Designing a minibinder against Sco4008

The binder covers a mostly helical surface where aromatic and aliphatic side chains lie among charged ones. This surface belongs to a Streptomyces protein containing the C-terminal domain of the HTH-type transcriptional repressor Sco4008.

Target sequence: MPGYAGRVHDCFTDHPERFRLMSWGQLELGAGGSLPDDTFRESVTRKIEQIRDAQKAGHLDAHWAPVDILVLIHQIATAWAAQPDLLPPHGEGRATFLAARRAAIVAAVERLFPATTN

Starting minibinder, 91 residues: SEYGGNPFLSMLINRVKRYKKEGKEKELNRLIKSFLNPLKELIKEAKDPDDIEYYKDLYKLAKTNFDDKKIKKFLKKYEHHPLSEFFKLVY

This is the structural model for those sequences.
């Protein structure tokens, strides 16, 4: 799960405009009342099954419901994409700042959802 | 899967098809218009030419009200595009 959080952060660091499209989809498609029945349900189910399998194998904390892990990690991983006004200006220092934020995100996920197996 | 495993396109196209079936033309026109606006901004903001091409073709597709033949052509062209993987990752 820390790897997933890092990859999500990297996507929005490298392509910050993509957050606009994700946000549009959440606001306009999520409010429709009908259940998403196709690929979205498959994607969520697949991610939940991966989390559940990791919990059963002792690689991930089993105290959390898989859906709670998925939702929380997504929020943590997109934290800086949602806060463009807090980023330093483009140029020197921005890449270093974002790398430090990536490390903090990975560390936060590791602390919240640790492995339980030695 | 029906839309190349792209959950964003699946949700959007299924919403469009539902509005067409139910005769909700006002809701359909509002949805398409609201989708086209962020796409115009993404085309301006994106720096990767491959992403710009994707957004332009998606814009054209949306202007056809997601015609079934045009959907298949779009999915074949962009099957391995990083934006298709991005949607799988975040959705």
């Amino acid at each position: 799960m820390p790897g997933y959080a890092g990859r999500v952060h990297d996507c929005f660091t490298d392509h910050p405009e993509r957050f606009r499209l994700m946000s549009w989809g959440q606001l306009e498609l999520g409010a429709g009342g009908s259940l998403p029945d196709d690929t979205f349900r498959e994607s969520v189910t697949r991610k939940i099954e991966q989390i559940r399998d990791a919990q059963k194998a002792g690689h991930l904390d089993a105290h959390w419901a898989p859906v709670d892990i998925l939702v929380l990690i997504h929020q943590i991983a997109t934290a800086w994409a949602a806060q463009p006004d807090l980023l330093p200006p483009h140029g020197e220092g921005r890449a270093t700042f974002l790398a430090a934020r990536r490390a903090a995100i990975v560390a936060a996920v590791e602390r919240l959802f640790p492995a339980t197996t030695n | 899967s029906e839309y190349g495993g792209n959950p964003f396109l699946s949700m959007l196209i299924n919403r469009v098809k539902r509005y067409k079936k139910e005769g909700k033309e006002k809701e359909l026109n509002r949805l398409i218009k609201s989708f086209l606006n962020p796409l115009k901004e993404l085309i301006k903001e994106a720096k990767d030419p491959d992403d710009i091409e994707y957004y332009k073709d998606l814009y054209k597709l949306a202007k056809t009200n997601f015609d079934d033949k045009k959907i298949k052509k779009f999915l074949k062209k962009y099957e391995h595009h990083p934006l298709s993987e991005f949607f799988k990752l975040v959705y």

All structures and effects described here come from computer prediction, not measurement. Each step makes swaps in the parent sequence, the best binder so far, and is judged against it. Swaps carry forward only when the step improves on that parent.

1. Is predicted binding lower or higher after Leu12→Met/Lys88→Gln? Prediction: neither; essentially the same. In binder helix 1, methionine lies against target Trp24 and Leu29 just as leucine does. Position 88, in helix 5, hydrogen-bonds to target Lys47 through its backbone, which glutamine also supplies.

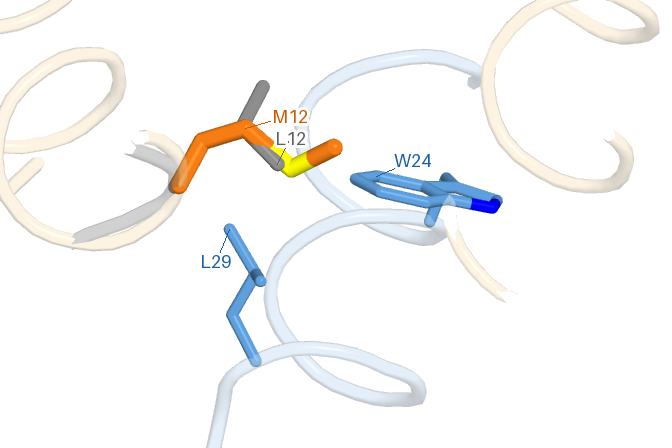
Leu12→Met beside target Trp24 and Leu29, with the old side chain gray, the new one orange and target residues blue. Here and below, any dashes link polar atoms that lie close in one sampled model; the text counts only contacts that most of the models share.

2. Could Asn6→Thr/Phe86→Tyr give the binder a tighter hold? Prediction: no, the hold stays similar. Loop position 6 only grazes the target either way. The binder shifts, and position 86 in helix 5 leaves target Cys11, Phe12 and Arg18 for Tyr4, Val8 and His74. Packing gained elsewhere may offset losses at target Trp24 and Arg20.

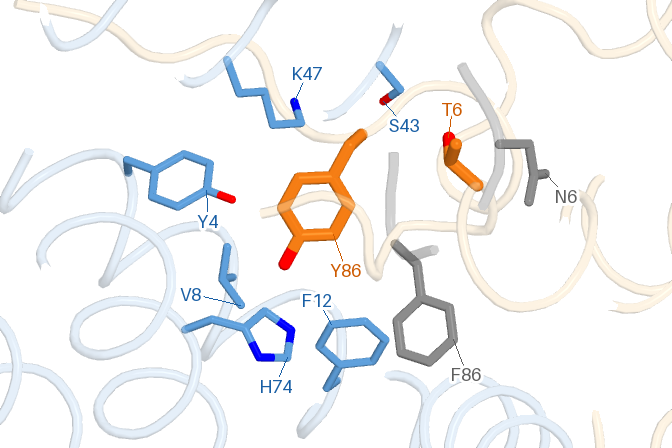
Asn6→Thr/Phe86→Tyr, with the old binder overlaid on the new pose, near target Tyr4, Val8 and His74.

3. Is the Arg30→Lys/Glu41→Ile version a better binder than the parent sequence? Prediction: yes, it is better, and both swaps are kept. In helix 2, position 30 makes no lasting target contact, while isoleucine takes over glutamate's packing against target Arg20. Binder Glu45 loses its salt bridge to that arginine, so the contacts do not readily explain the gain.

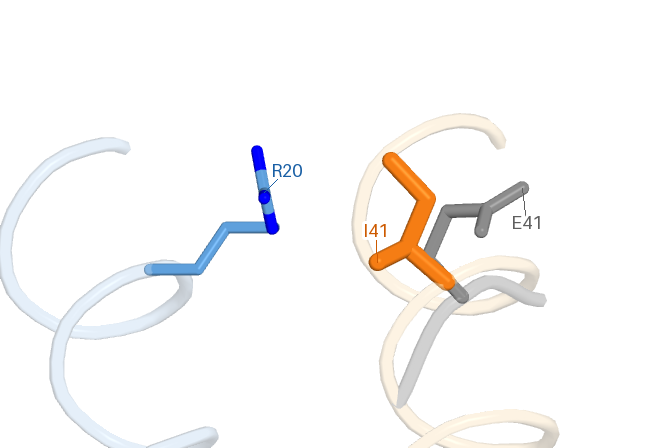
Glu41→Ile beside target Arg20.

4. Does binding fall or rise with Phe86→Lys/Leu89→Lys? Prediction: it falls sharply. Position 86 lets go of target Cys11, Phe12 and Arg18. Position 89 gives up close packing with target Tyr4, Arg7 and Val8, along with backbone hydrogen bonds to Tyr4 and Lys47, and the binder shifts. Lysine probably suits neither the nonpolar patch nor the arginines beside it.

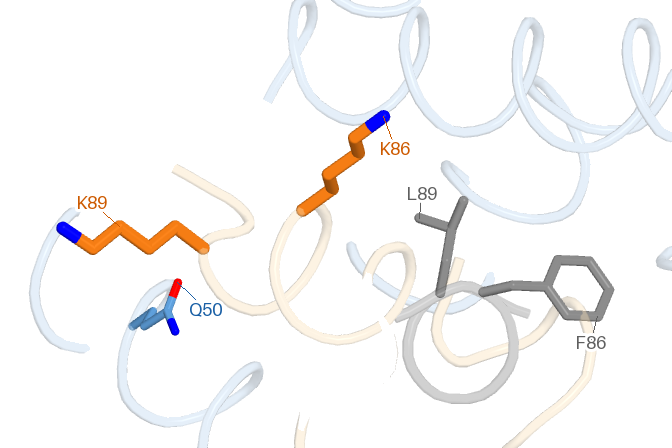
Phe86→Lys/Leu89→Lys, with the old binder overlaid on the new pose and target Gln50 shown.

5. Could Lys26→Asp/Tyr91→Phe tighten the hold? Prediction: no, it stays much the same. Position 26 in helix 2 has no stable target partner. At the binder's tip, removing the tyrosine hydroxyl removes hydrogen bonds to the backbone of target Met22 and Gln26, but the ring rests against Met22 and Gly25. The ring may matter more than its hydroxyl.

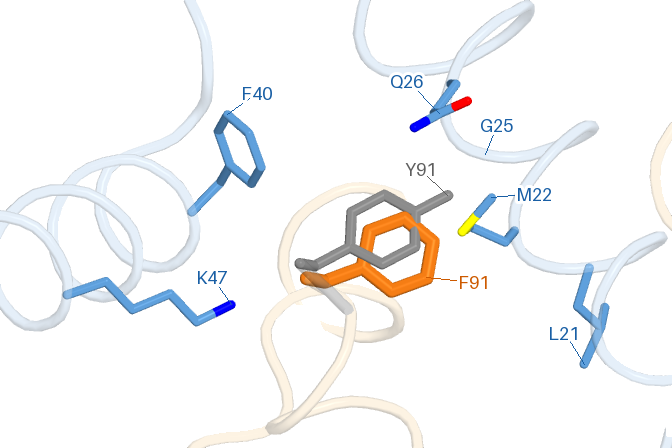
Tyr91→Phe among target Met22, Gly25, Gln26 and Phe40.

6. Does Leu31→Phe/Pro82→Ser make a better binder than the parent sequence? Prediction: yes, and both swaps carry forward. In helix 2, the larger phenylalanine retains target Trp24 and also reaches Leu29. In helix 5, serine hydrogen-bonds to target Arg18, where proline has no steady contact. Binder Glu45 also regains its salt bridge. Either swap, or both, could account for the improvement.

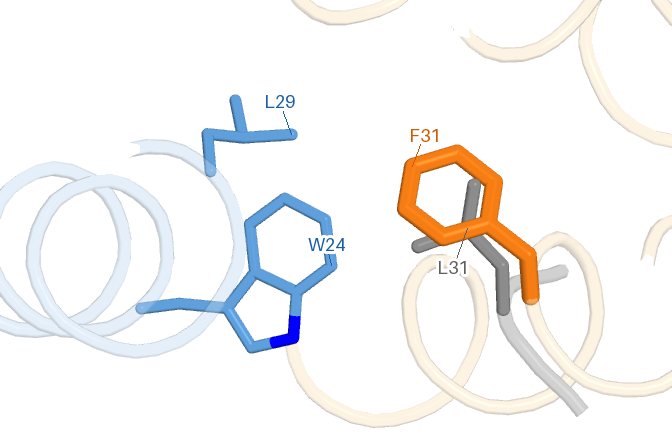
Leu31→Phe beside target Trp24 and Leu29.

7. Is binding lower or higher after Arg18→Phe/Tyr55→Leu? Prediction: far lower. In the parent sequence, binder Arg18 in helix 1 only brushes target Leu35, and binder Tyr55 in helix 3 only brushes target Arg18 and Leu21. The variant cannot be placed reliably on the target, and such faint contacts leave the large loss unexplained.

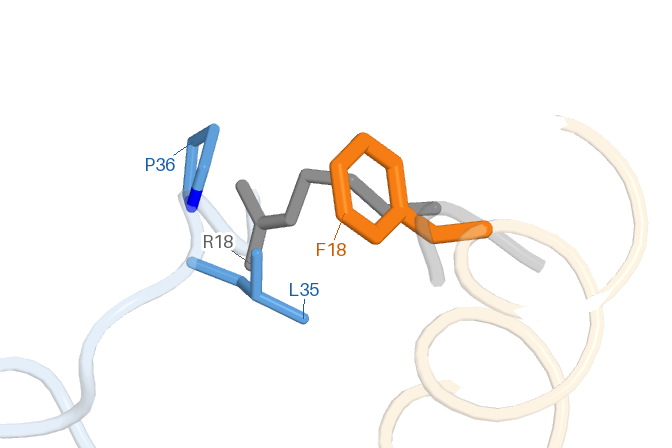
The binder's Arg18→Phe swap with target Leu35 and Pro36.

8. Could Arg18→Lys/Leu42→Met give a firmer hold? Prediction: no, a looser one. Binder position 18 stays marginal, and methionine in helix 2 meets the same target residues as leucine: Glu17, Arg20 and Leu21. Binder Tyr55 gains contact with target Glu17, but binder Ser82 loses its hydrogen bond and Val90 and Tyr91 lose some packing, so the cost may be indirect.

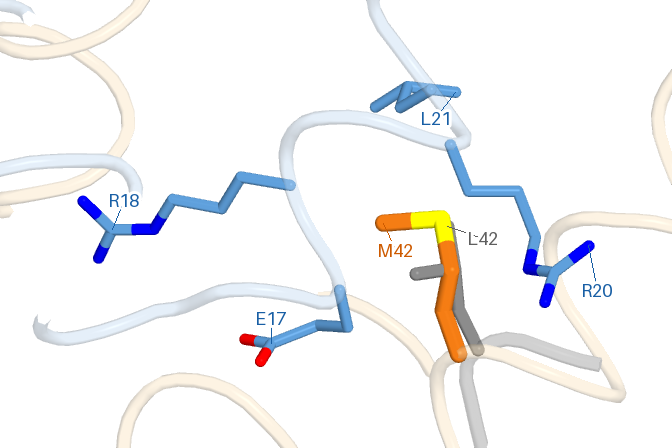
Leu42→Met among target Glu17, Arg18, Arg20 and Leu21.

9. Is the Asn29→Asp/Ile41→Glu version a better binder than its parent? Prediction: no, they are on par. Position 29 in helix 2 makes no consistent contact, and the restored glutamate still leans on target Arg20. This cautions against crediting isoleucine alone for step 3, although it stays in the parent sequence.

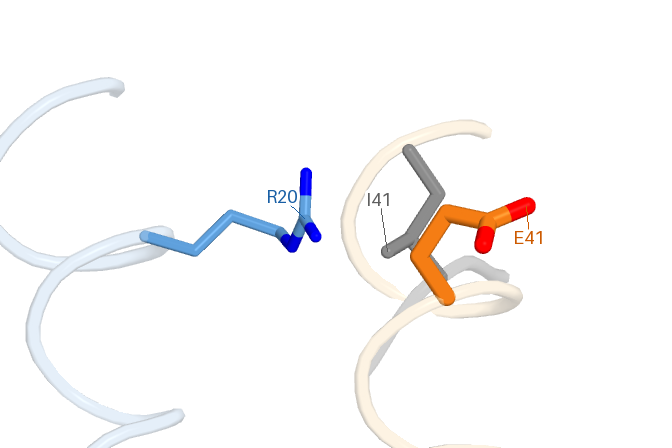
Ile41→Glu beside target Arg20.

10. Does binding weaken or strengthen after Ile41→Ala/Phe86→Leu? Prediction: it weakens greatly. Alanine scarcely reaches target Arg20, while leucine still meets target Cys11, Phe12 and Arg18, though without an aromatic face. Some contacts from binder helices 1 and 2 also disappear. Smaller side chains may fill these sites poorly, but their separate effects are unknown.

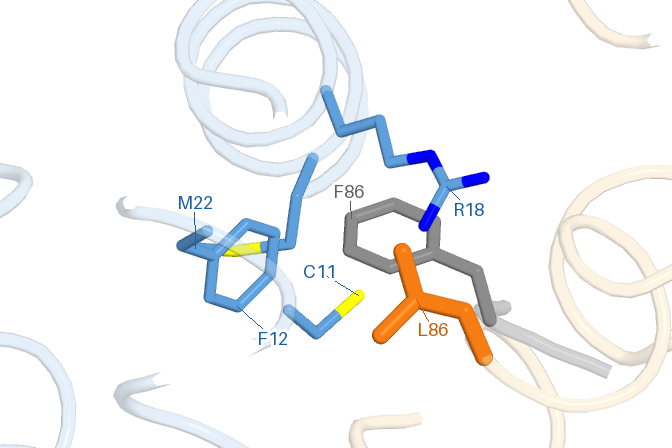
Phe86→Leu among target Cys11, Phe12, Arg18 and Met22.

11. Could Ser82→Asp/Tyr91→Val make the binder grip more tightly? Prediction: no, the grip loosens. Aspartate turns the hydrogen bond with target Arg18 into a salt bridge. Valine keeps target Phe40 but loses tyrosine's hydrogen bonds and its packing against target Met22 and Gly25. Since phenylalanine is tolerated in step 5, the missing ring is a plausible cause.

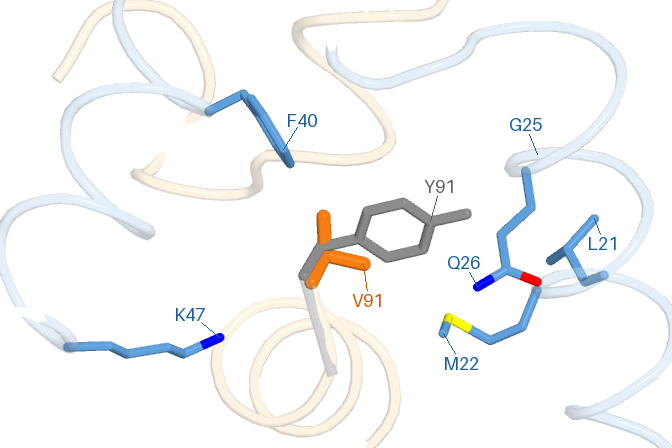
Tyr91→Val among target Met22, Gly25, Gln26 and Phe40.

12. Does the Leu42→Arg/Leu83→Trp version bind better than the parent sequence? Prediction: no, it is a far poorer binder. Binder Leu42 normally nestles against target Glu17, Arg20 and Leu21, and binder Leu83 in helix 5 against target Arg18. No dependable arrangement emerges for the variant. Burying a charge near target Arg20, or crowding in a bulky indole, could be responsible.

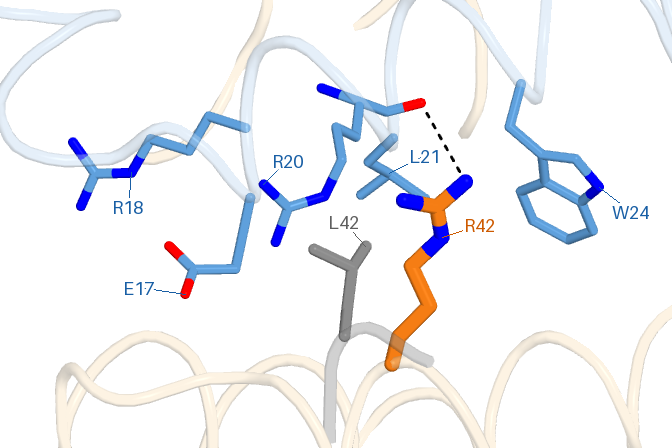
Leu42→Arg with target Glu17, Arg20, Leu21 and Trp24.

13. Is binding lower or higher after Ser1→Ala/Ser82→Ala? Prediction: lower. The binder's first residue loses only glancing contact with target Thr39 and Glu42. At position 82, alanine lacks the hydroxyl that bonds to target Arg18. That seems the likelier cost, though binder Leu42 also slips off target Arg20.

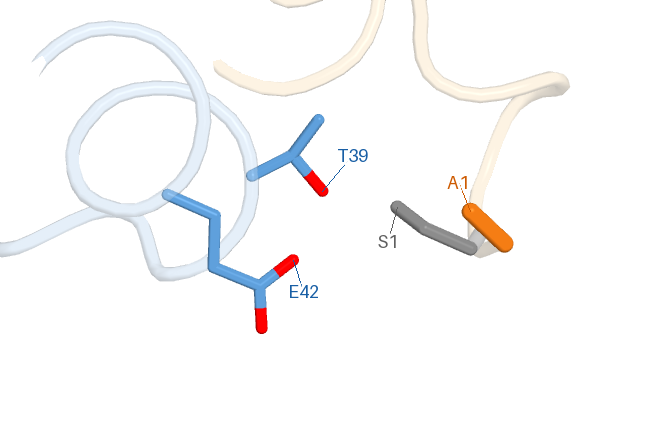
Ser1→Ala near target Thr39 and Glu42.

14. Could Pro38→Met/Phe87→Leu give a tighter hold? Prediction: yes, a tighter hold, and both swaps join the parent sequence. In helix 2, methionine keeps proline's contacts with target Arg20 and Trp24 and adds Leu21. In helix 5, leucine preserves the contact with target Leu21. Methionine may fill this nonpolar patch better, and removing proline may steady the helix, but neither swap is tested alone.

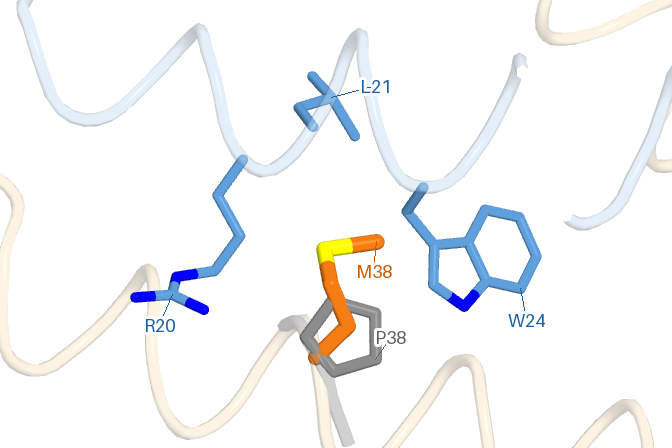
Pro38→Met beside target Arg20, Leu21 and Trp24.

15. Is the Phe8→Ile/Met11→Ile version a better binder than its parent? Prediction: no, it is much poorer. In helix 1, binder Phe8 spans target Leu21, Trp24, Gly25 and Leu29, whereas isoleucine reaches only Leu29. Position 11 keeps target Leu29, Asp37 and Phe40. Lost ring packing probably matters, and β-branched isoleucines may also suit the helix less well.

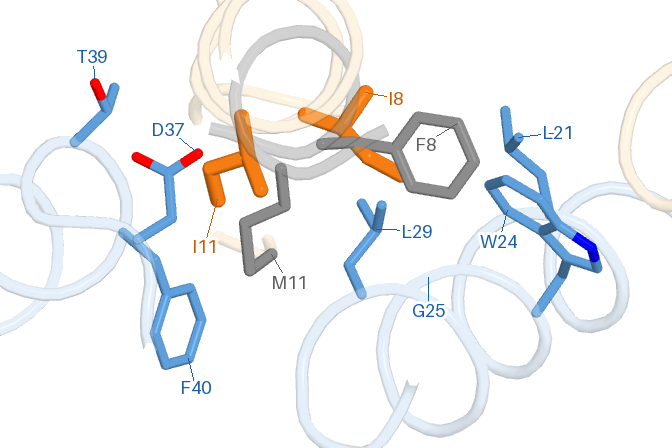
Phe8→Ile/Met11→Ile with target Leu21, Trp24, Leu29 and Phe40.

16. Does binding fall or rise after Ala46→Gly/Leu83→Phe? Prediction: it falls a long way. In the loop after helix 2, glycine lacks the methyl that rests against target Glu17. Phenylalanine keeps target Arg18 and adds Leu21, yet binder Phe8, Leu12 and Glu45 each lose some packing. A floppier loop or an oversized residue at 83 might disturb the wider fit.

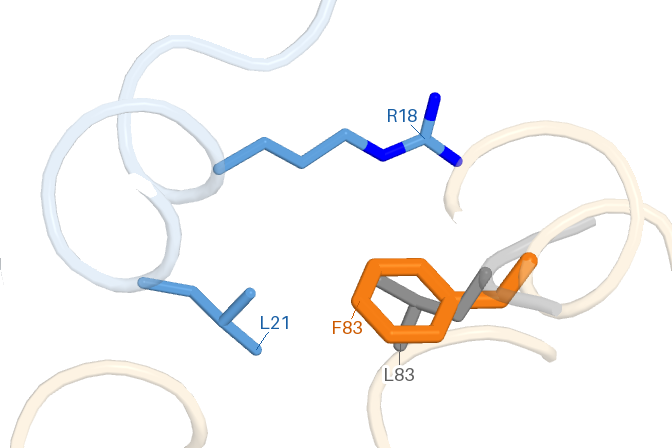
Leu83→Phe beside target Arg18 and Leu21.

17. Could Met11→Tyr/Phe86→Tyr strengthen the hold? Prediction: no, it becomes far looser. Binder Tyr11 and Tyr86 add hydrogen bonds to the backbone of target Leu29 and Arg18, respectively. However, position 11 leaves target Asp37, and binder Phe8 and Leu12 lose target Gly25 and Leu29, respectively. Crowding in helix 1 is plausible, since Tyr86 is tolerated in step 2, albeit in another parent and pose.

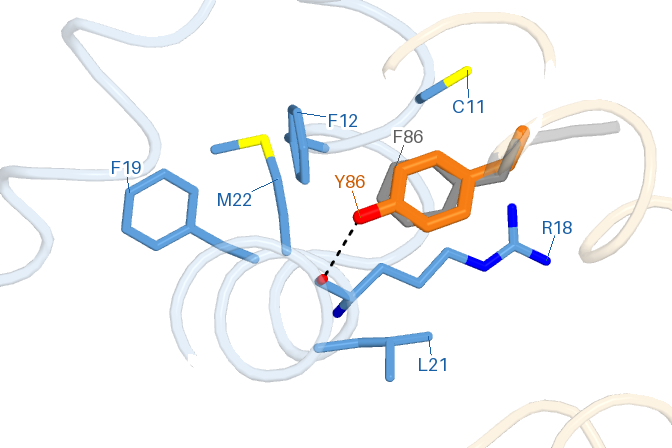
Phe86→Tyr among target Cys11, Phe12 and Arg18.

The best design comes from step 14 and combines Arg30→Lys/Leu31→Phe/Pro38→Met/Glu41→Ile/Pro82→Ser/Phe87→Leu. It is predicted to bind far better than the start, with a confidently modelled interface.

Final sequence: SEYGGNPFLSMLINRVKRYKKEGKEKELNKFIKSFLNMLKILIKEAKDPDDIEYYKDLYKLAKTNFDDKKIKKFLKKYEHHSLSEFLKLVY

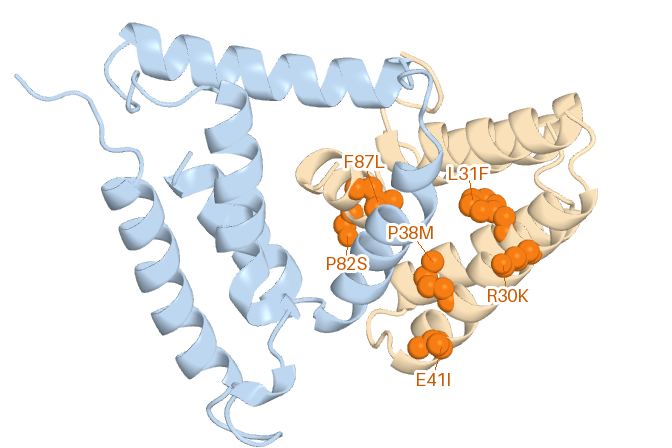
The whole final complex, with the target pale blue, the binder pale orange and side chains that differ from the start as orange spheres.

The predictions favor broad nonpolar coverage of target Leu21, Trp24 and Leu29, supplied by binder Phe8, Met11, Phe31, Met38 and Leu42, with leucine or methionine at 12. Near the binder's C terminus, they favor Phe86 against target Cys11 and Phe12, Leu89 against target Tyr4 and Val8, leucines at 83 and 87, and an aromatic ring at 91 against target Met22. Beside the target's arginines, they favor a hydrogen-bonding serine at binder position 82 and a side chain at 41 long enough to reach target Arg20.

Because the swaps come in pairs, these preferences remain inferences. The designs predicted to fare worse suggest avoiding positive charge at binder positions 42, 86 and 89, smaller replacements for the rings at 8, 86 and 91, and added bulk at 11 or 83. A new hydrogen bond or salt bridge does not ensure better predicted binding when packing is lost along with it.